# Mutating a minibinder against IscA

IscA is an iron-binding protein involved in iron-sulfur cluster assembly. The version used here came from Micrococcales, and the sequence may represent one domain of it. Its binding site consisted mostly of β-strands, bordered by a helix and several loops.

Target sequence: MLTVTDNAQAAVKGLTADQTLPESAGLRLSLADDPGKLEVAVVSQPQPTDQVVAGSDANVYVAEDCAEVLEDQTLDAGQTADGIGFSLVPQHAG

Starting minibinder, 76 residues: SKEKLKKLKRKYEPKLRRKIKKAREENGGKNGFNPPVIFSVDDILEEASGEDADELIKWLKEKAKEYGAKFALLYQ

Predicted structure:
Amino acid sequence: MLTVTDNAQAAVKGLTADQTLPESAGLRLSLADDPGKLEVAVVSQPQPTDQVVAGSDANVYVAEDCAEVLEDQTLDAGQTADGIGFSLVPQHAG
Amino acid sequence: SKEKLKKLKRKYEPKLRRKIKKAREENGGKNGFNPPVIFSVDDILEEASGEDADELIKWLKEKAKEYGAKFALLYQ
Repeated sequence: MLTVTDNAQAAVKGLTADQTLPESAGLRLSLADDPGKLEVAVVSQPQPTDQVVAGSDANVYVAEDCAEVLEDQTLDAGQTADGIGFSLVPQHAG
Repeated sequence: SKEKLKKLKRKYEPKLRRKIKKAREENGGKNGFNPPVIFSVDDILEEASGEDADELIKWLKEKAKEYGAKFALLYQ
């Protein structure tokens, strides 16, 4: 199952900290139209079949079609020279 | 390469505008003027070397700001 670090939780909260967004707003990961590529977007609510990542204070949603691809991944984040950067890191990289 | 970077900018500018439009539509136009858009660094690296990729990313960040959007990246 996808895990989300404290840094990534903070980053998602920063991206969704808009007073017009509902409390269900969050970061959604899904498969892009291009095979093997991921799409990441801020959404106002999950799709009915999305997985809600457990253990995350911020809302992180995984589309049904990419759940298997993300099963062994961790979503991390940090500040870069170009702003907020999210990263996907294998949970068992060595 | 400067020629490669020019081509990449021409390719990615419409992609940026499309992402902004979708983000505004997804949130019903209620999110004010700063929708967040996220780009995959790995997707960019398929088309550009590290230097060209870095310059394209900086340029996209600047253009996102000009279009009233928040900018973030995804690394894999």

The structures were computed rather than measured, so every effect on binding is a prediction too.

In the starting model, the binder's second strand paired with a target strand, with binder L73 and Y75 making backbone hydrogen bonds to target I84, F86 and L88. On the first strand, binder P36 and I38 lay against target L15, V40, A41 and V42. Binder D43 and E46 formed salt bridges with target K37.

A script chose the mutations and applied them to the working design, the best binder up to that point.

## 1. K30P

The K30P variant was predicted to be roughly neutral for affinity. The binder's loop lysine had only grazed target T20, and proline made no lasting contact. With little apparently gained or lost, the starting sequence remained the working design.

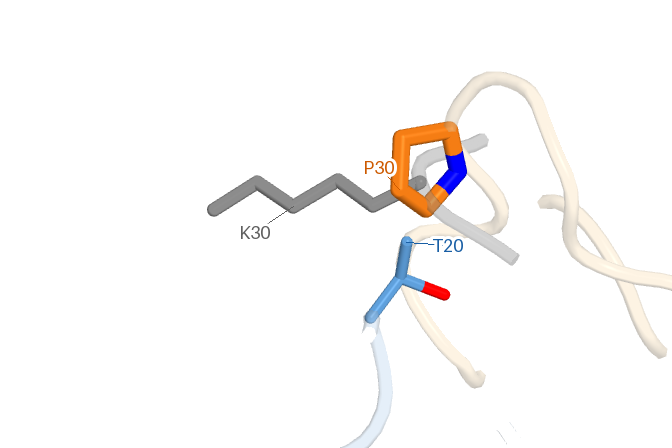
K30P near target T20, with the old side chain in gray, the new one in orange and the target in blue. Dashes in these pictures mark polar contacts in a single prediction; the discussion ignores those that don't recur across predictions.

## 2. L73W

L73W produced looser predicted binding than the working design and was dropped. Tryptophan kept the second strand's backbone bonds to target I84 and F86, and it also pressed against target D82 and hydrogen-bonded to its backbone. Elsewhere, binder K61 gained a salt bridge with target D82, while binder D43 approached the like-charged target D34. Accommodating the large ring may have cost more than the new contacts returned.

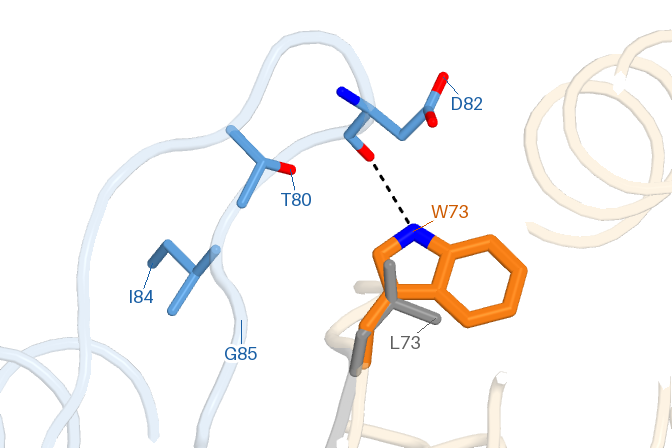
L73W with target T80, D82, I84 and G85.

## 3. E26R

Modelled binding strength for E26R seemed level with the working design, so it was not kept. The first-helix glutamate had brushed target V42, V43 and S44, whereas arginine formed a salt bridge with target E39 and a backbone hydrogen bond to S44. Binder K70 also bonded to the backbone of target G14, and binder I38 lost target A41. Even a well-matched charge pair brought no clear benefit.

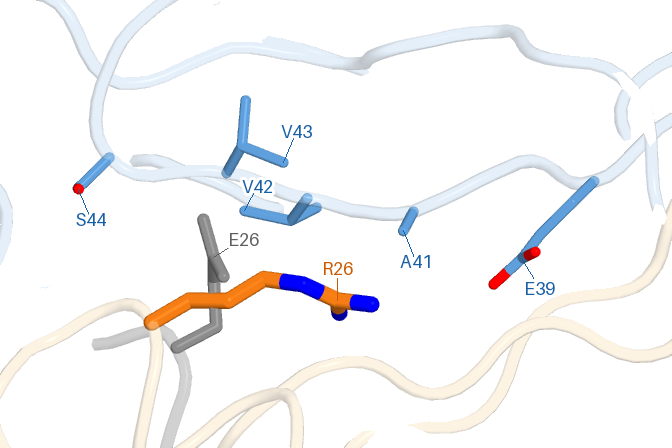
E26R with target E39, A41, V42, V43 and S44.

## 4. I38M

I38M was a predicted setback and was discarded. Isoleucine on the first strand had rested on target V40 and A41, and methionine traded A41 for F86. Both are hydrophobic, but branched isoleucine is more rigid and favors strands, which may have suited this position better.

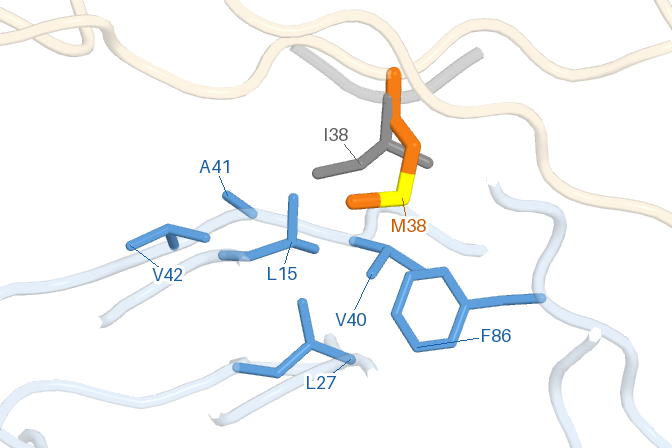
I38M with target L15, L27, V40, A41, V42 and F86.

## 5. F71Y and L73I

Predicted affinity went down with F71Y and L73I, and neither was kept. Binder F71 had lightly touched target D82 and I84, while tyrosine held no steady contact. Binder I73 preserved the strand pairing and added packing against target D82.

Binder K19 gained a salt bridge with target E39, but binder D43 lost its packing against target K37 and neared the like-charged D34. This variant alone could not show which mutation was responsible.

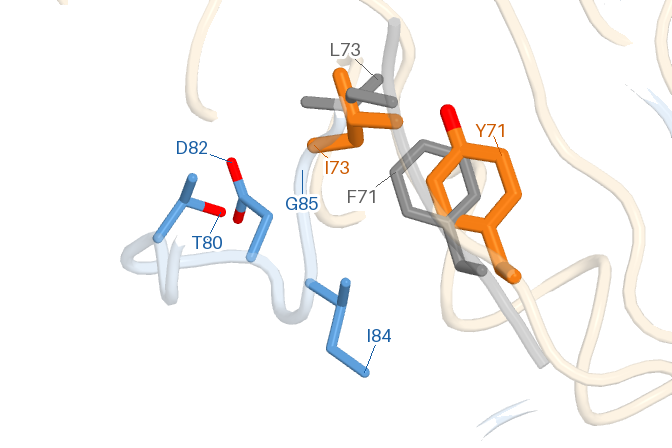
F71Y and L73I with target T80, D82, I84 and G85.

## 6. G29L

The computed effect of G29L was favorable for binding, and this variant became the working design. Glycine in the binder's loop had made no stable contact, whereas leucine settled against target L21. The likely benefit was burial of hydrophobic surface between the leucines.

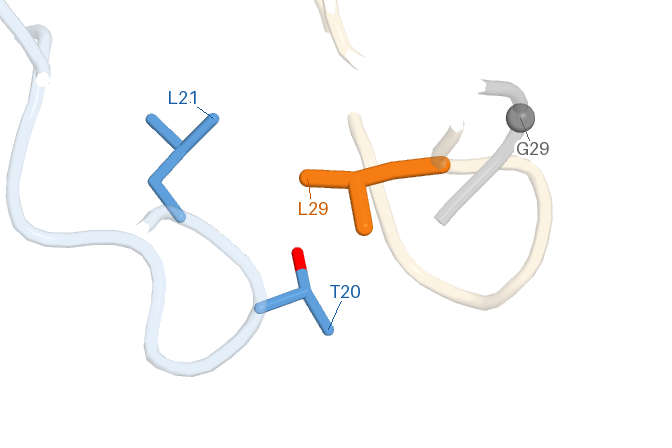
G29L with target T20 and L21.

## 7. I38M

On the new working design, I38M was predicted to reduce affinity sharply and was rejected. Methionine again kept target V40 and exchanged A41 for F86, and this time binder A72 also lost its packing against target I84. The longer side chain may have disturbed the neighboring strand's fit.

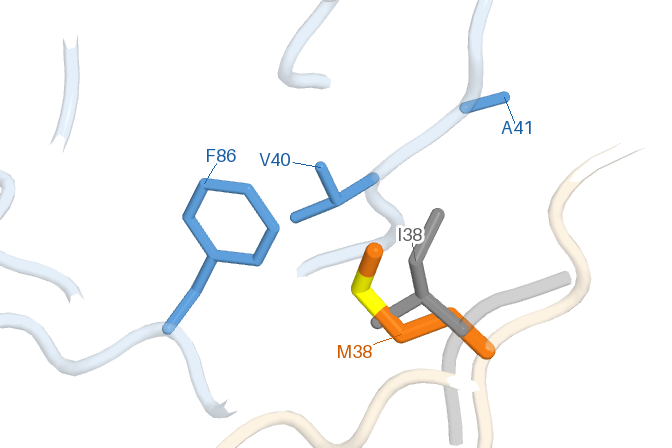
I38M with target V40, A41 and F86.

## 8. A72M and L74A

Together, A72M and L74A produced much looser predicted binding and were dropped. Binder M72 kept target I84 and reached L15, but A74 only skimmed target V40 and F86, where leucine had packed against these and L88.

Binder I57 and K61 came away from target D82 as binder L73 met it, and the loop shifted its contacts around target V42 and S44. Lost hydrophobic packing at position 74 was a plausible cause, though the mutations were not separated.

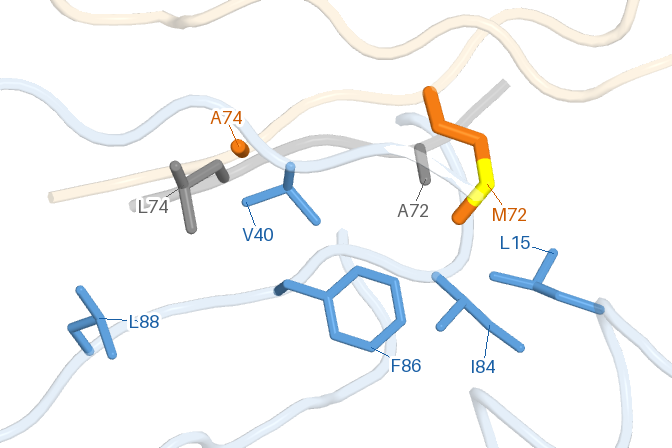
A72M and L74A with target L15, V40, I84, F86 and L88.

## 9. L73F

Modelled binding strength for L73F seemed far lower than for the working design, so leucine stayed. Phenylalanine retained the backbone pairing and added packing against target D82 and G85. Binder K61 bonded to the backbone of target D82, and binder Q76 met target L38. However, binder D54 drew near the like-charged target D82, and binder L29 lost target L21. As with tryptophan, an aromatic ring seemed to carry costs elsewhere.

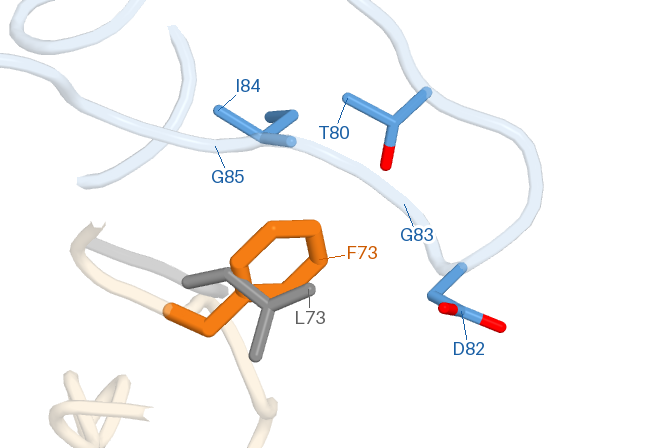
L73F with target T80, D82, G83, I84 and G85.

## 10. K22R and F33Y

K22R with F33Y was a predicted improvement, and both entered the working design. In the first helix, binder K22 had formed a salt bridge with target E39, while arginine found no steady partner. In the loop, binder Y33 kept phenylalanine's contact with target L21 and added D18.

Tyrosine's ring and hydroxyl suit a surface that is partly hydrophobic and partly polar. That could explain the gain, but neither mutation was tested alone.

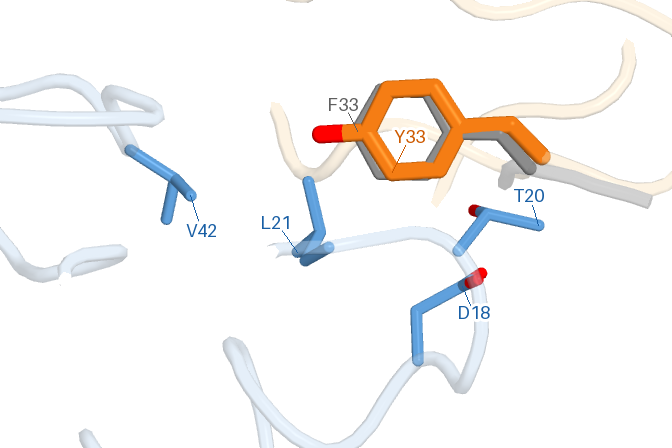
F33Y with target D18, T20, L21 and V42.

## 11. L73W

Predicted affinity fell steeply when L73W was tried on this working design, and it was discarded. Tryptophan again added packing and a hydrogen bond at target D82 while preserving the strand pairing. Next door, binder L74 lost target L88, suggesting that the bulky ring unsettled the strand's hydrophobic packing.

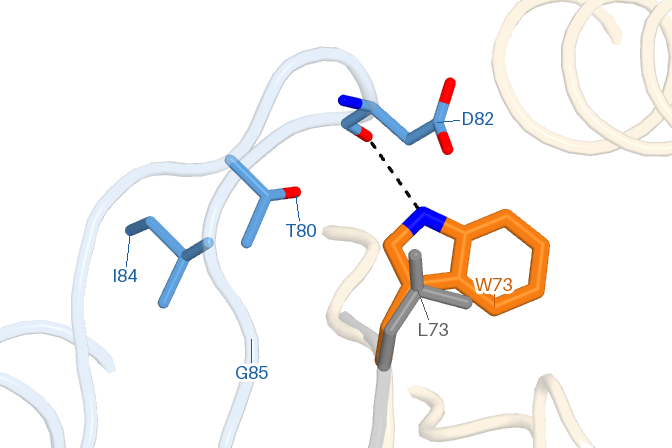
L73W with target T80, D82, I84 and G85.

## 12. L29Q and L74M

The computed effect of L29Q with L74M was unfavorable, and both leucines were retained. Binder L29 had lain against target T20 and L21, contacts that polar glutamine gave up. Binder M74 still met target V40, F86 and L88. The contacts pointed toward the loop mutation, although a cost from methionine could not be excluded.

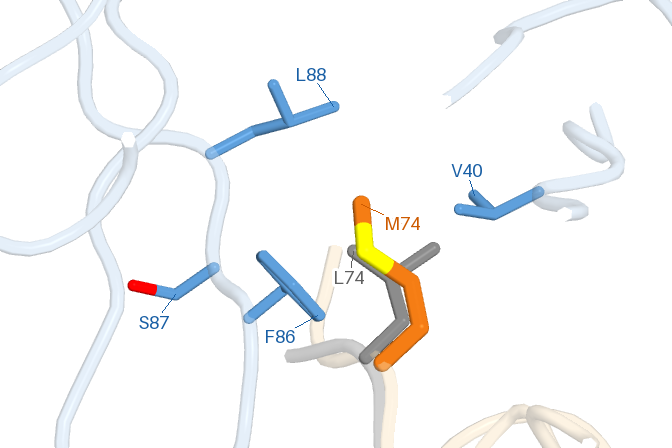
L74M with target V40, F86, S87 and L88.

## 13. P36K

P36K was predicted to reduce affinity greatly and was rejected. Lysine kept proline's first-strand contacts with target L15 and V42 and added a salt bridge to D18. Meanwhile, binder Y33 lost target D18 and binder N27 lost target L21. The long, charged side chain may have competed with the binder's own loop for this patch.

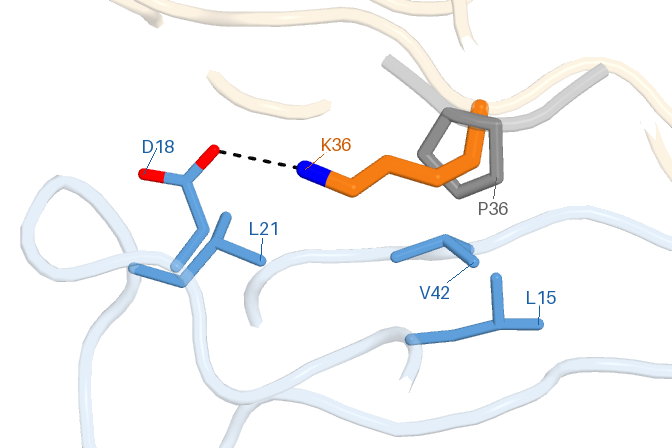
P36K with target L15, D18, L21 and V42.

## 14. P36T

P36T produced predicted binding about equivalent to the working design, which stayed unchanged. Threonine sat against target L15 and V42 as proline had, and binder K61 gained a hydrogen bond to the backbone of target A81. Read alongside P36K, this suggested that compact size mattered more than proline's ring.

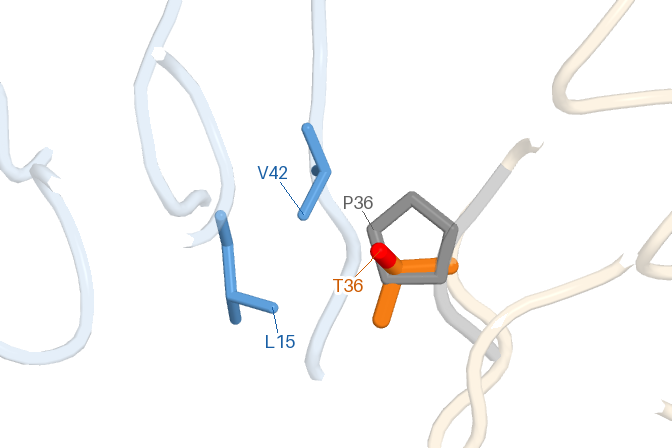
P36T with target L15 and V42.

## 15. A72E

A72E was a large predicted setback and was dropped. Alanine on the second strand had nestled against target I84, while glutamate reached L15 and hydrogen-bonded to the I84 backbone. Binder I57 lost target D82, and binder L74 lost target L88. Placing a charge among hydrophobic residues probably carried a penalty, since it must shed water to fit there.

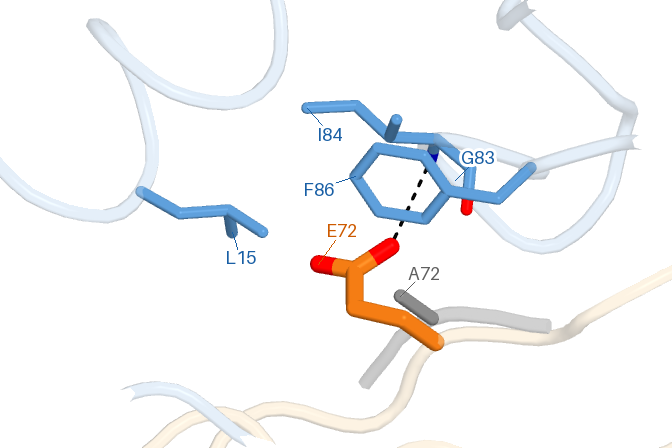
A72E with target L15, G83, I84 and F86.

## 16. K61I

Predicted affinity went down with K61I, so lysine stayed in the third helix. Either side chain packed against target D82, leaving the result unexplained by contacts alone. Losing a positive charge beside that aspartate was one possible reason.

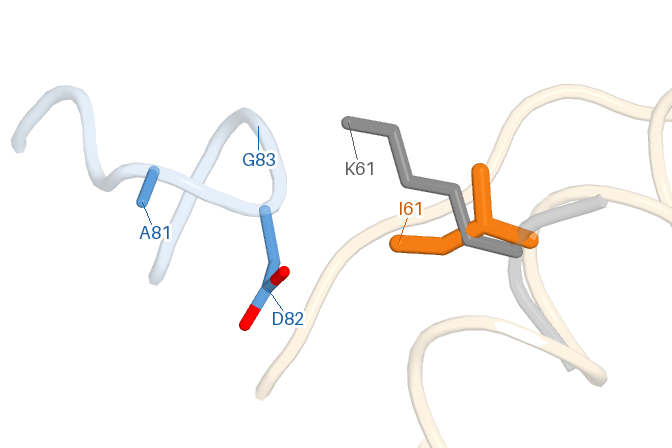
K61I with target A81, D82 and G83.

## 17. F71Y

The computed effect of F71Y alone was strongly unfavorable, and it was not kept. Phenylalanine on the second strand had grazed target D82 and I84, and tyrosine grazed only D82. Binder I38 gained target A41, while binder L74 lost target L88. These shifts did not readily explain so large an effect, though the hydroxyl may have disrupted the binder's own packing.

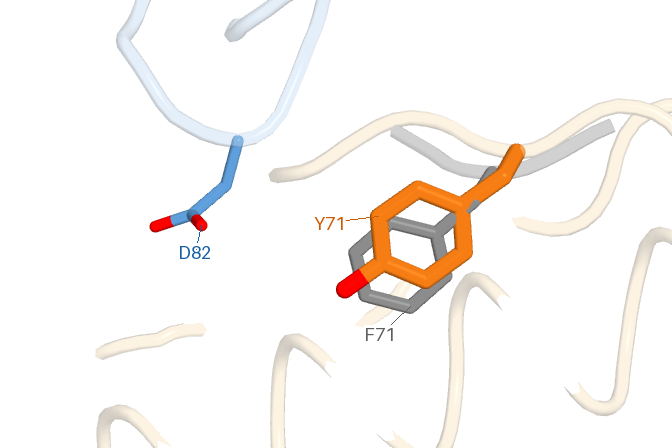
F71Y with target D82.

## 18. K30P

On this working design, K30P was predicted to enhance affinity greatly and was kept. Lysine had made no lasting contact, but proline lay against target T20 and L21. Binder K15 and R22 gained salt bridges with target D34 and D33, respectively, and binder N27 exchanged packing on target L21 for a backbone hydrogen bond with S44.

The same mutation had been neutral in variant 1. Proline restricts the backbone, which perhaps became useful only once the surrounding sequence had changed.

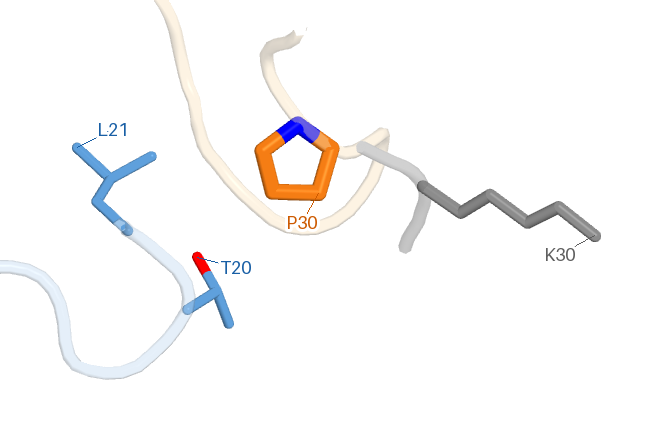
K30P with target T20 and L21, with the old binder laid onto the new pose.

## The final design

The best design was variant 18, which carried K22R, G29L, K30P and F33Y. It was predicted to bind far better than the starting design, and its interface was modelled with confidence.

Final sequence: SKEKLKKLKRKYEPKLRRKIKRAREENGLPNGYNPPVIFSVDDILEEASGEDADELIKWLKEKAKEYGAKFALLYQ

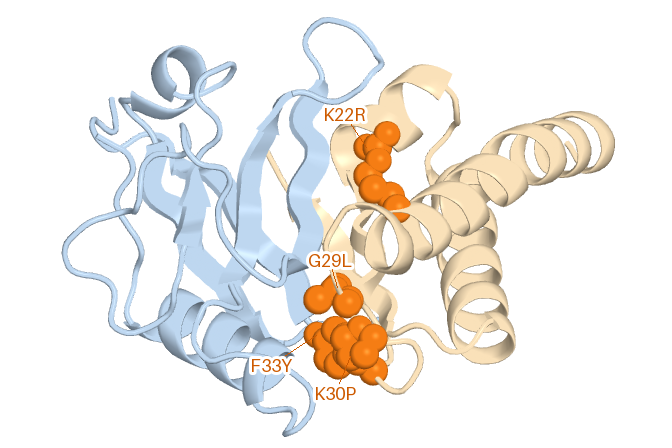
The final complex, with the target in pale blue, the binder in pale orange and the side chains changed from the start as orange spheres.

## What IscA wants from a binder

The predictions favored a strand paired with target I84, F86 and L88 through the backbone of binder L73 and Y75. Around it, they favored closely fitting hydrophobic side chains: small alanine at binder position 72 against target I84, leucine at 74 against target V40, F86 and L88, and branched isoleucine at 38 against target V40. Binder position 36 suited a compact proline or threonine against target L15 and V42.

Every predicted gain involved the binder loop facing target L21, where the preferred combination was hydrophobic L29, rigid P30 and aromatic Y33. Complementary charges surrounded the final interface. Binder K15, R18, K19 and R22 faced target D33, D34 and E39, binder D43 and E46 faced target K37, and binder K61 sat beside target D82.

The predictions argued against aromatic rings at binder position 73, tyrosine at 71, methionine at 38, glutamate at 72, lysine at 36 and isoleucine at 61. Paired mutations also cast doubt on shrinking position 74 or making 29 polar. Several of these variants added a contact while losing others, so the predictions favored judging each side chain by its effect on the whole interface.